# Minibinder mutants against a bacterial cyclic nucleotide-binding domain protein

The target was a bacterial cyclic nucleotide-binding domain-containing protein, possibly one domain of it, and the binder was a 77-residue minibinder.

Target sequence: MADKSELKKLILFSDLNDAELAVIAEKIALEKYPKGKPIFKEGEPTKGIYLVRSGKVEISKVTADGWKQPLALLTENHIFGELSVIEGKKTHGADAIAIESSEVFRLKTEDFKALEKTDTNMMYKIMKTIARSASKNVHAMNEKLMKLLISY

Starting binder: SRERRRKRNDREKYEFLRGLYYLFRYNSFDGMSQVVDAADEVETVDELLERVLRILSGHPRLQRAARRIYRRVKAAS

In silico complex, binder last:
Amino acid sequence: MADKSELKKLILFSDLNDAELAVIAEKIALEKYPKGKPIFKEGEPTKGIYLVRSGKVEISKVTADGWKQPLALLTENHIFGELSVIEGKKTHGADAIAIESSEVFRLKTEDFKALEKTDTNMMYKIMKTIARSASKNVHAMNEKLMKLLISY
Amino acid sequence: SRERRRKRNDREKYEFLRGLYYLFRYNSFDGMSQVVDAADEVETVDELLERVLRILSGHPRLQRAARRIYRRVKAAS
Repeated sequence: MADKSELKKLILFSDLNDAELAVIAEKIALEKYPKGKPIFKEGEPTKGIYLVRSGKVEISKVTADGWKQPLALLTENHIFGELSVIEGKKTHGADAIAIESSEVFRLKTEDFKALEKTDTNMMYKIMKTIARSASKNVHAMNEKLMKLLISY
Repeated sequence: SRERRRKRNDREKYEFLRGLYYLFRYNSFDGMSQVVDAADEVETVDELLERVLRILSGHPRLQRAARRIYRRVKAAS
């Protein structure tokens, strides 16, 4: 169970009140990944929305001929995995791999879906933050790679 | 009640933002920050649609898609 004061500092939850933070704290998981370990791979069942707590996560996509294309390098406060959950896809559209020892918070897909039904105002706040974060992440990726990234 | 209306308005705005997020990312349109600012300024998804259509000025295909997303949100209620 995550500490509410830490969650409040994370960009994804920064607009949540104490009651909303308590709900998130009960559901969110902290996961640790050593260097080189995949967090998820393209084609795996959609596992949730992730937030980097520490370390470095590389997003990459395998092209049709098997070549692996790095798309983004994510660090503290970056959000990933969200496009699949928001779009309602059954599988992740890209690889996410810890390229150094990393910690991430994960909100499971099923918990996200349940909160959409029970806690609409909280989910509205979260969606606004996701939308703003996407706009701020443009400088972290070149324009040609952006189209590949939105499929994941 | 006021609370029930607010929750419905927030749910409709949430669903509309969710659809717009995908639309803007798929089309590499960078106006989501403006959409979020507009969502904070208006009470209803009807008002938000008006703002979004202005943000999408000059992009009639995206405007049509935004209207389809809006209609799906209203139909789900």

The target site was mostly helical. It combined nonpolar and aromatic residues (L83, I86, M123, Y124, M127, I130, A131, A134) with acidic E82, E87 and E116 and basic K128 and R132. The binder met it through helices 1 and 2. All structures and binding effects were computed, and none was tested experimentally. Each mutant was compared with the baseline, the best design up to that point.

## R to K at position 18

In the starting binder, R18 on helix 1 formed a salt bridge with target E116, lay against target I86 and hydrogen-bonded to its backbone. Predicted affinity increased greatly with lysine, and this mutant became the baseline.

K18 kept the salt bridge and the I86 packing, lost the hydrogen bond and reached target M127. Its slimmer tip probably fitted better beside these nonpolar residues while still supplying a positive charge.

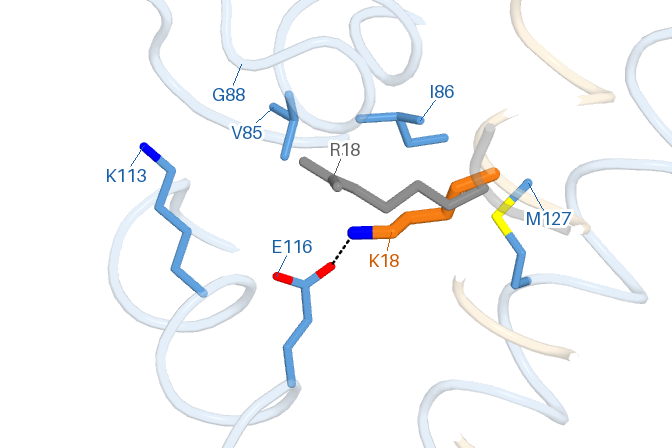
R to K at position 18 near target I86, E116 and M127, with the old side chain gray, the new one orange and target residues blue. These views use one predicted model apiece and draw its polar contacts as dashes; only those that persist from model to model count as bonds in the text.

## D to E at position 40

Binder D40 on helix 2 formed a salt bridge with target K128. With glutamate, modeled affinity was about the same, and the baseline stood.

E40 rested against target K128 and paired with both K128 and R132, while binder D10 gained contact with target Y124. Either acid seemed able to serve this basic patch.

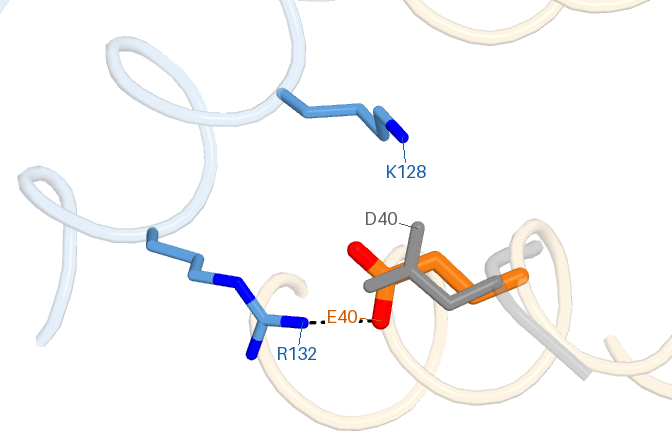
D to E at position 40, with target K128 and R132.

## Y to K at position 26, V to H at position 36 and D to L at position 40

Binder Y26 grazed target K147, V36 lay against target K128 and R132, and D40 paired with K128. Together, the mutations sharply lowered predicted affinity and were dropped.

The mutant had no reliably modeled binding pose. Crowding at position 36 and loss of charge at 40 were plausible causes, but the effects could not be separated.

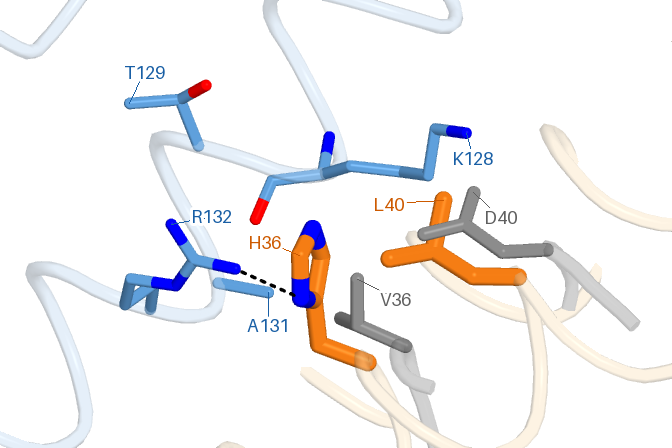
V to H at position 36 and D to L at position 40, with target K128, A131 and R132.

## Y to R at position 14

Binder Y14 on helix 1 hydrogen-bonded to target E116 and nestled against E116, M123, Y124 and M127. Arginine gave a predicted looser binder than the baseline and was not kept.

R14 touched the same residues, forming a salt bridge with E116 and a hydrogen bond to its backbone. Hydrogen bonds from binder R11 to target T120 and binder Y22 to target E87 disappeared. A flexible, charged chain probably suited this largely nonpolar patch less well than the ring.

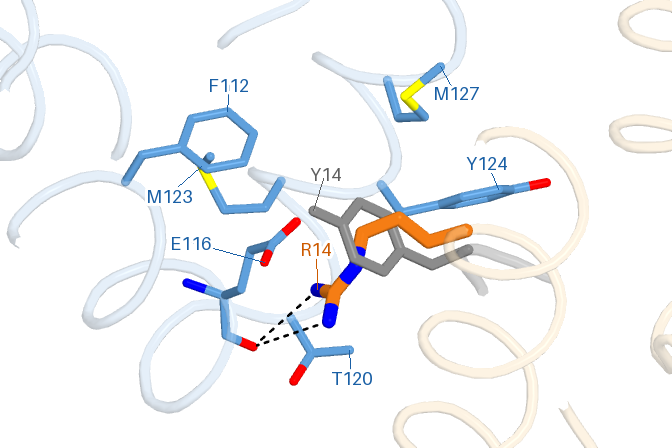
Y to R at position 14, with target E116, M123, Y124 and M127.

## Y to W at position 14

Tryptophan replaced the same binder tyrosine, which sat against target E116, M123, Y124 and M127. Computed affinity decreased greatly relative to the baseline, so Y14 stayed.

W14 kept those neighbors and a hydrogen bond to E116, and also reached target F112. However, binder R11 lost its hydrogen bond to target T120, and binder K18 and V36 lost their packing against target M127 and R132, respectively. The larger ring may have shifted how the binder sat.

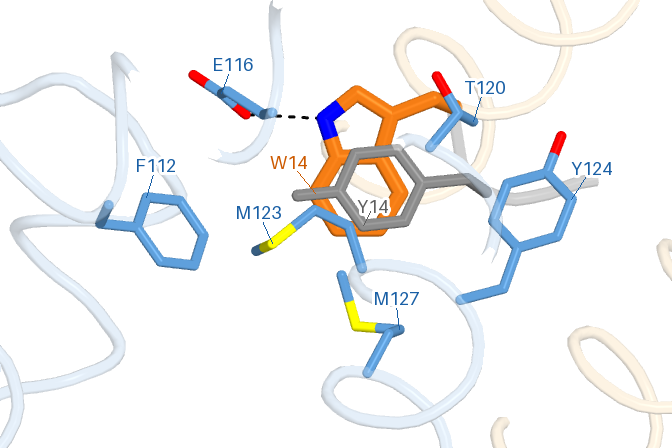
Y to W at position 14, with target F112, E116, M123, Y124 and M127.

## V to D at position 36

Binder V36 on helix 2 rested against target K128 and R132. With aspartate, predicted affinity was greatly diminished, and the baseline was unchanged.

No dependable bound arrangement emerged. Lysine and arginine have hydrocarbon stems beneath their charged tips, and valine probably packed against these in a way that a short acid could not.

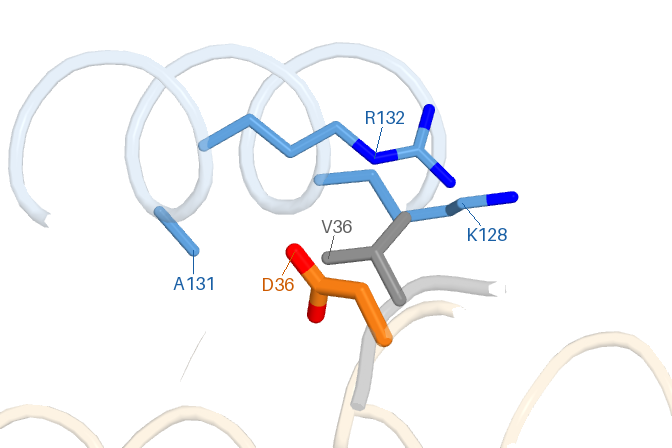
V to D at position 36, with target K128, A131 and R132.

## D to Q at position 40

Glutamine replaced binder D40, the salt-bridge partner of target K128. The mutation lowered modeled affinity and was set aside.

Q40 touched K128 without a salt bridge. Binder S33 gained a hydrogen bond to target R132, and binder V36 reached target A131. Since similarly sized glutamate had been tolerated, the missing charge was the likely cause.

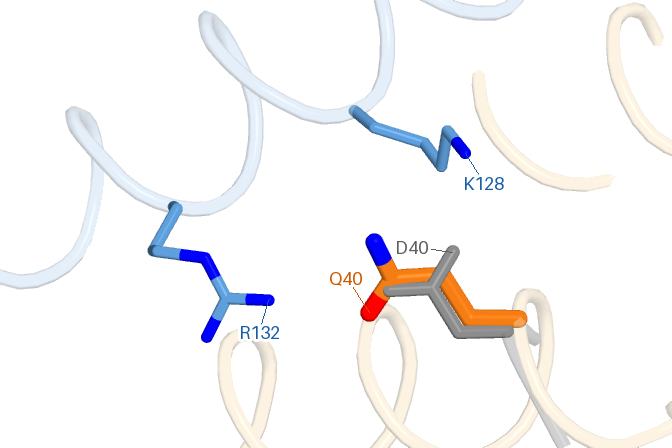
D to Q at position 40, with target K128 and R132.

## F to Q at position 29, S to D at position 33 and D to M at position 40

Binder loop residue F29 had no persistent target contact. On helix 2, S33 brushed target R132 and S135, and D40 paired with target K128. The mutant was predicted to bind more loosely than the baseline and was not carried forward.

Q29 and D33 engaged the target as little as their predecessors, while M40 lay against K128 with no charge pairing. This fitted a preference for an acid at position 40, although the other mutations may have contributed.

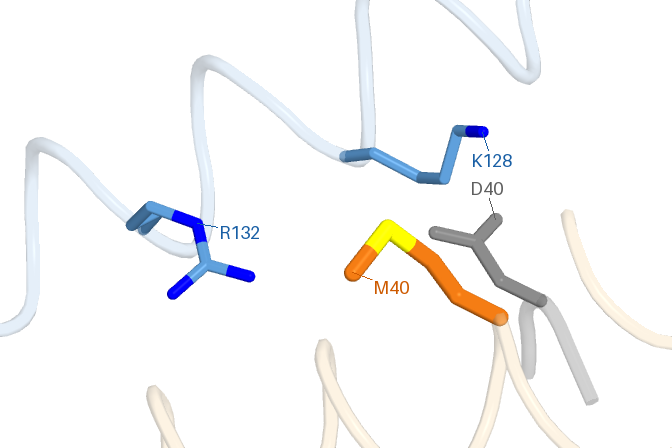
D to M at position 40, with target K128 and R132.

## Y to V at position 22

Binder Y22 on helix 1 leaned on target E87 and hydrogen-bonded to it. Predicted affinity increased greatly with valine, making this mutant the baseline.

V22 gave up the hydrogen bond but touched both target L83 and E87. Binder Y26 also reached L83, and binder D10 met target Y124. The compact side chain may have let helix 1 settle more comfortably against the target.

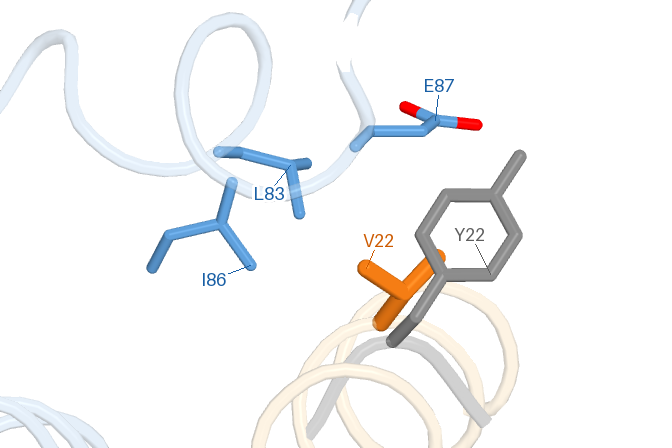
Y to V at position 22, with target L83, I86 and E87.

## M to E at position 32

Binder M32 on helix 2 lay against target A131. With glutamate, computed affinity was roughly retained, and the baseline kept M32.

E32 still touched A131 and added a hydrogen bond to target S135. Binder L17 gained packing with target M127 and K128, but binder R25 lost its salt bridge to target E82. The gains and losses may have canceled.

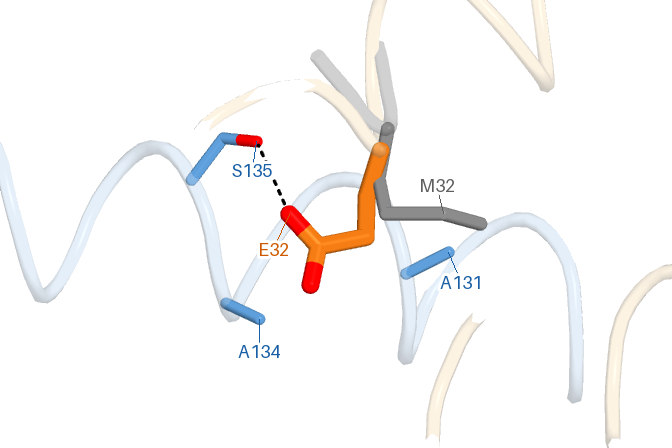
M to E at position 32, with target A131, A134 and S135.

## Y to E at position 21

Binder Y21 on helix 1 hydrogen-bonded to target E82 and sat among target L83, I86, M127, I130, A131 and A134. Glutamate sharply lowered predicted affinity and was discarded.

E21 retained packing only with I86 and M127 and placed its negative charge near E82. Lost nonpolar contact and charge repulsion probably outweighed gains elsewhere, such as binder V22 reaching target I86.

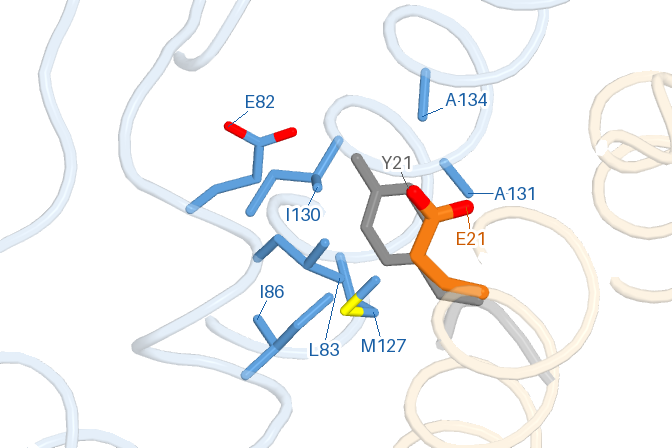
Y to E at position 21, with target E82, L83, I86, M127 and I130.

## R to H at position 11

Binder R11 on helix 1 touched target T120 and hydrogen-bonded to it. The histidine mutant was predicted to bind about as tightly as the baseline, which stayed in place.

H11 only skimmed T120, suggesting that the arginine's contact contributed little net binding.

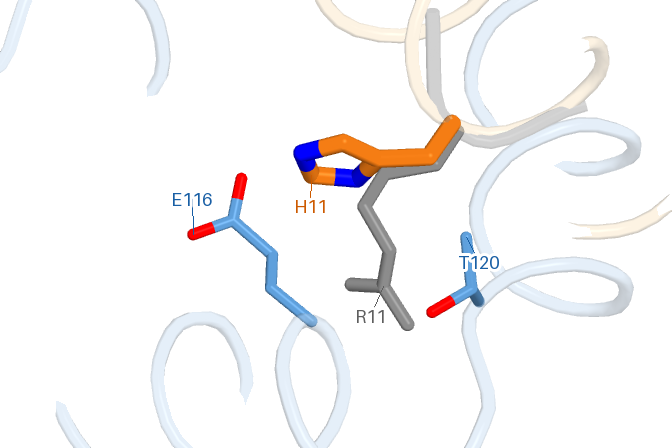
R to H at position 11, with target E116 and T120.

## V to E at position 36

Glutamate replaced binder V36 where it met target K128 and R132. Modeled affinity decreased greatly against the baseline, and valine stayed.

E36 packed only against K128, and binder D37 lost its salt bridge to target R132. Binder contacts around target Y124 also rearranged. As with aspartate, an opposite charge seemed a poor substitute for compact nonpolar packing.

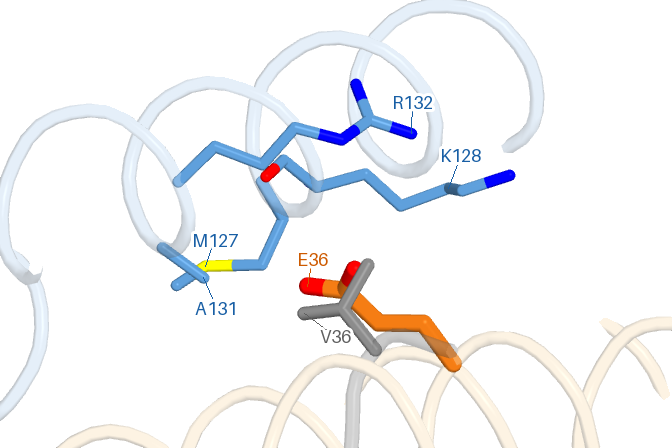
V to E at position 36, with target K128, A131 and R132.

## K to Y at position 18

Binder K18 lay against target I86 and M127 and paired with target E116. With tyrosine, predicted affinity was greatly diminished, so lysine remained.

The mutant could not be placed reliably on the target. Tyrosine removed the charge and probably crowded a space where lysine had already outperformed the larger arginine.

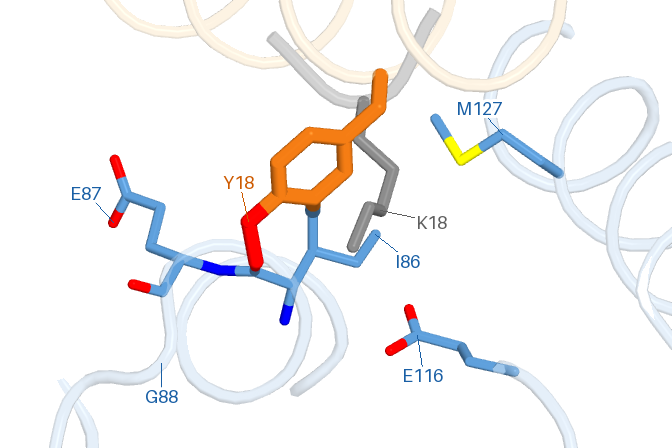
K to Y at position 18, with target I86, E116 and M127.

## D to T at position 10, D to I at position 30 and D to E at position 40

Binder D10 on helix 1 touched target Y124, loop residue D30 grazed target S135, and D40 by now paired with both target K128 and R132. The combination raised predicted affinity, and all three mutations entered the baseline.

T10 and E40 kept the old contacts, while the backbone of I30 hydrogen-bonded to S135. Binder L17 moved its packing from target Y124 to M127 and K128. Glutamate at 40 had been neutral on an earlier baseline, hinting at a role for the other mutations, but none could be credited individually.

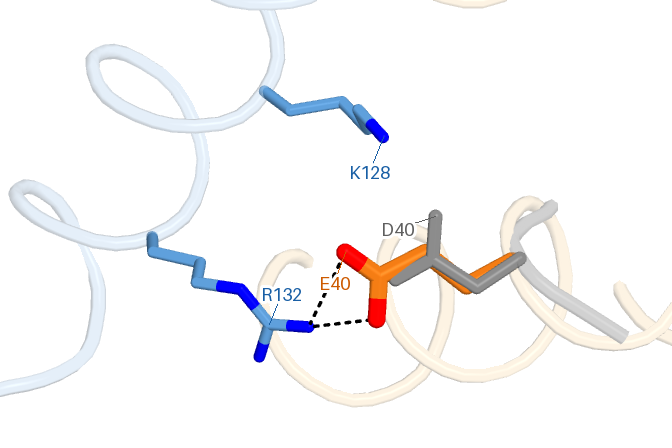
D to E at position 40, with target K128 and R132.

## S to G at position 28

Binder loop residue S28 made no lasting contact with the target. The glycine mutant was predicted to bind about as tightly as the baseline and was not adopted.

G28 lightly touched target V138, binder F29 reached target A134 and V138, and the backbone of binder A39 hydrogen-bonded to target Y124. The contacts did not explain why no gain followed.

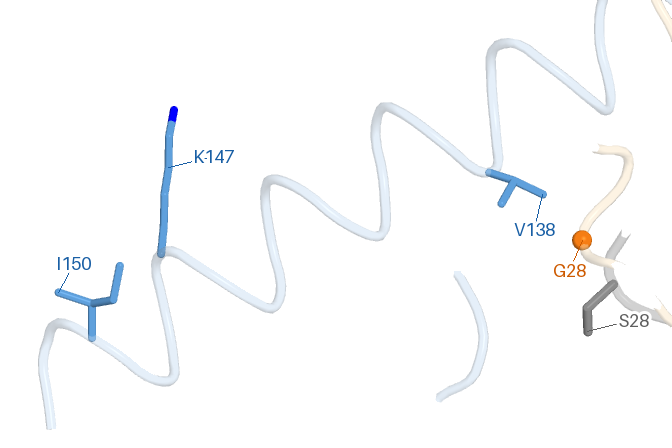
S to G at position 28, with target V138, K147 and I150.

## The best design and what the predictions favored

Final binder: SRERRRKRNTREKYEFLKGLYVLFRYNSFIGMSQVVDAAEEVETVDELLERVLRILSGHPRLQRAARRIYRRVKAAS

The best design carried D to T at position 10, R to K at 18, Y to V at 22, D to I at 30 and D to E at 40. Its predicted binding was far better than that of the start, and its interface was modeled with confidence.

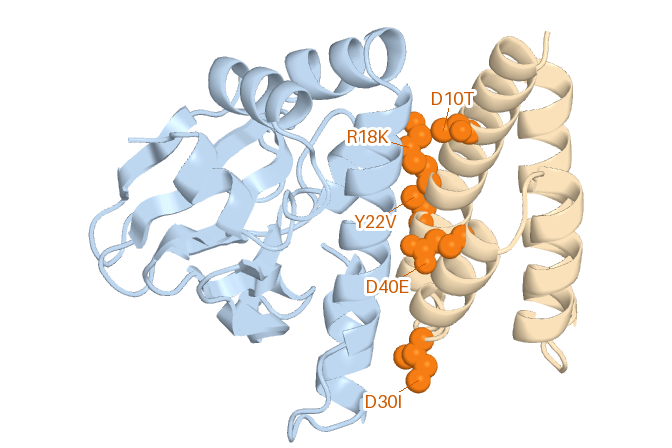
The final complex, with the target pale blue, the binder pale orange and side chains that differ from the start as orange spheres.

On binder helix 1, the predictions favored tyrosines at positions 14 and 21, each combining ring packing with a hydrogen bond to a target acid, E116 and E82 respectively. They preferred a slender positive side chain at 18, where lysine reached target I86, M127 and E116, and a small nonpolar one at 22 beside target L83 and E87.

On helix 2, target K128 and R132 called for different kinds of partner: compact, nonpolar valine at binder position 36 and an acid at 40. Binder T10 and I30 were favored as part of a set with E40, while positions 11, 28 and 32 tolerated the substitutions tried.

The predictions argued against arginine or tryptophan at binder position 14, tyrosine at 18, an acid at 21 or 36, and a neutral side chain at 40. They favored side chains matched to the local size and chemistry, and neither an added contact nor a nearby opposite charge was enough alone.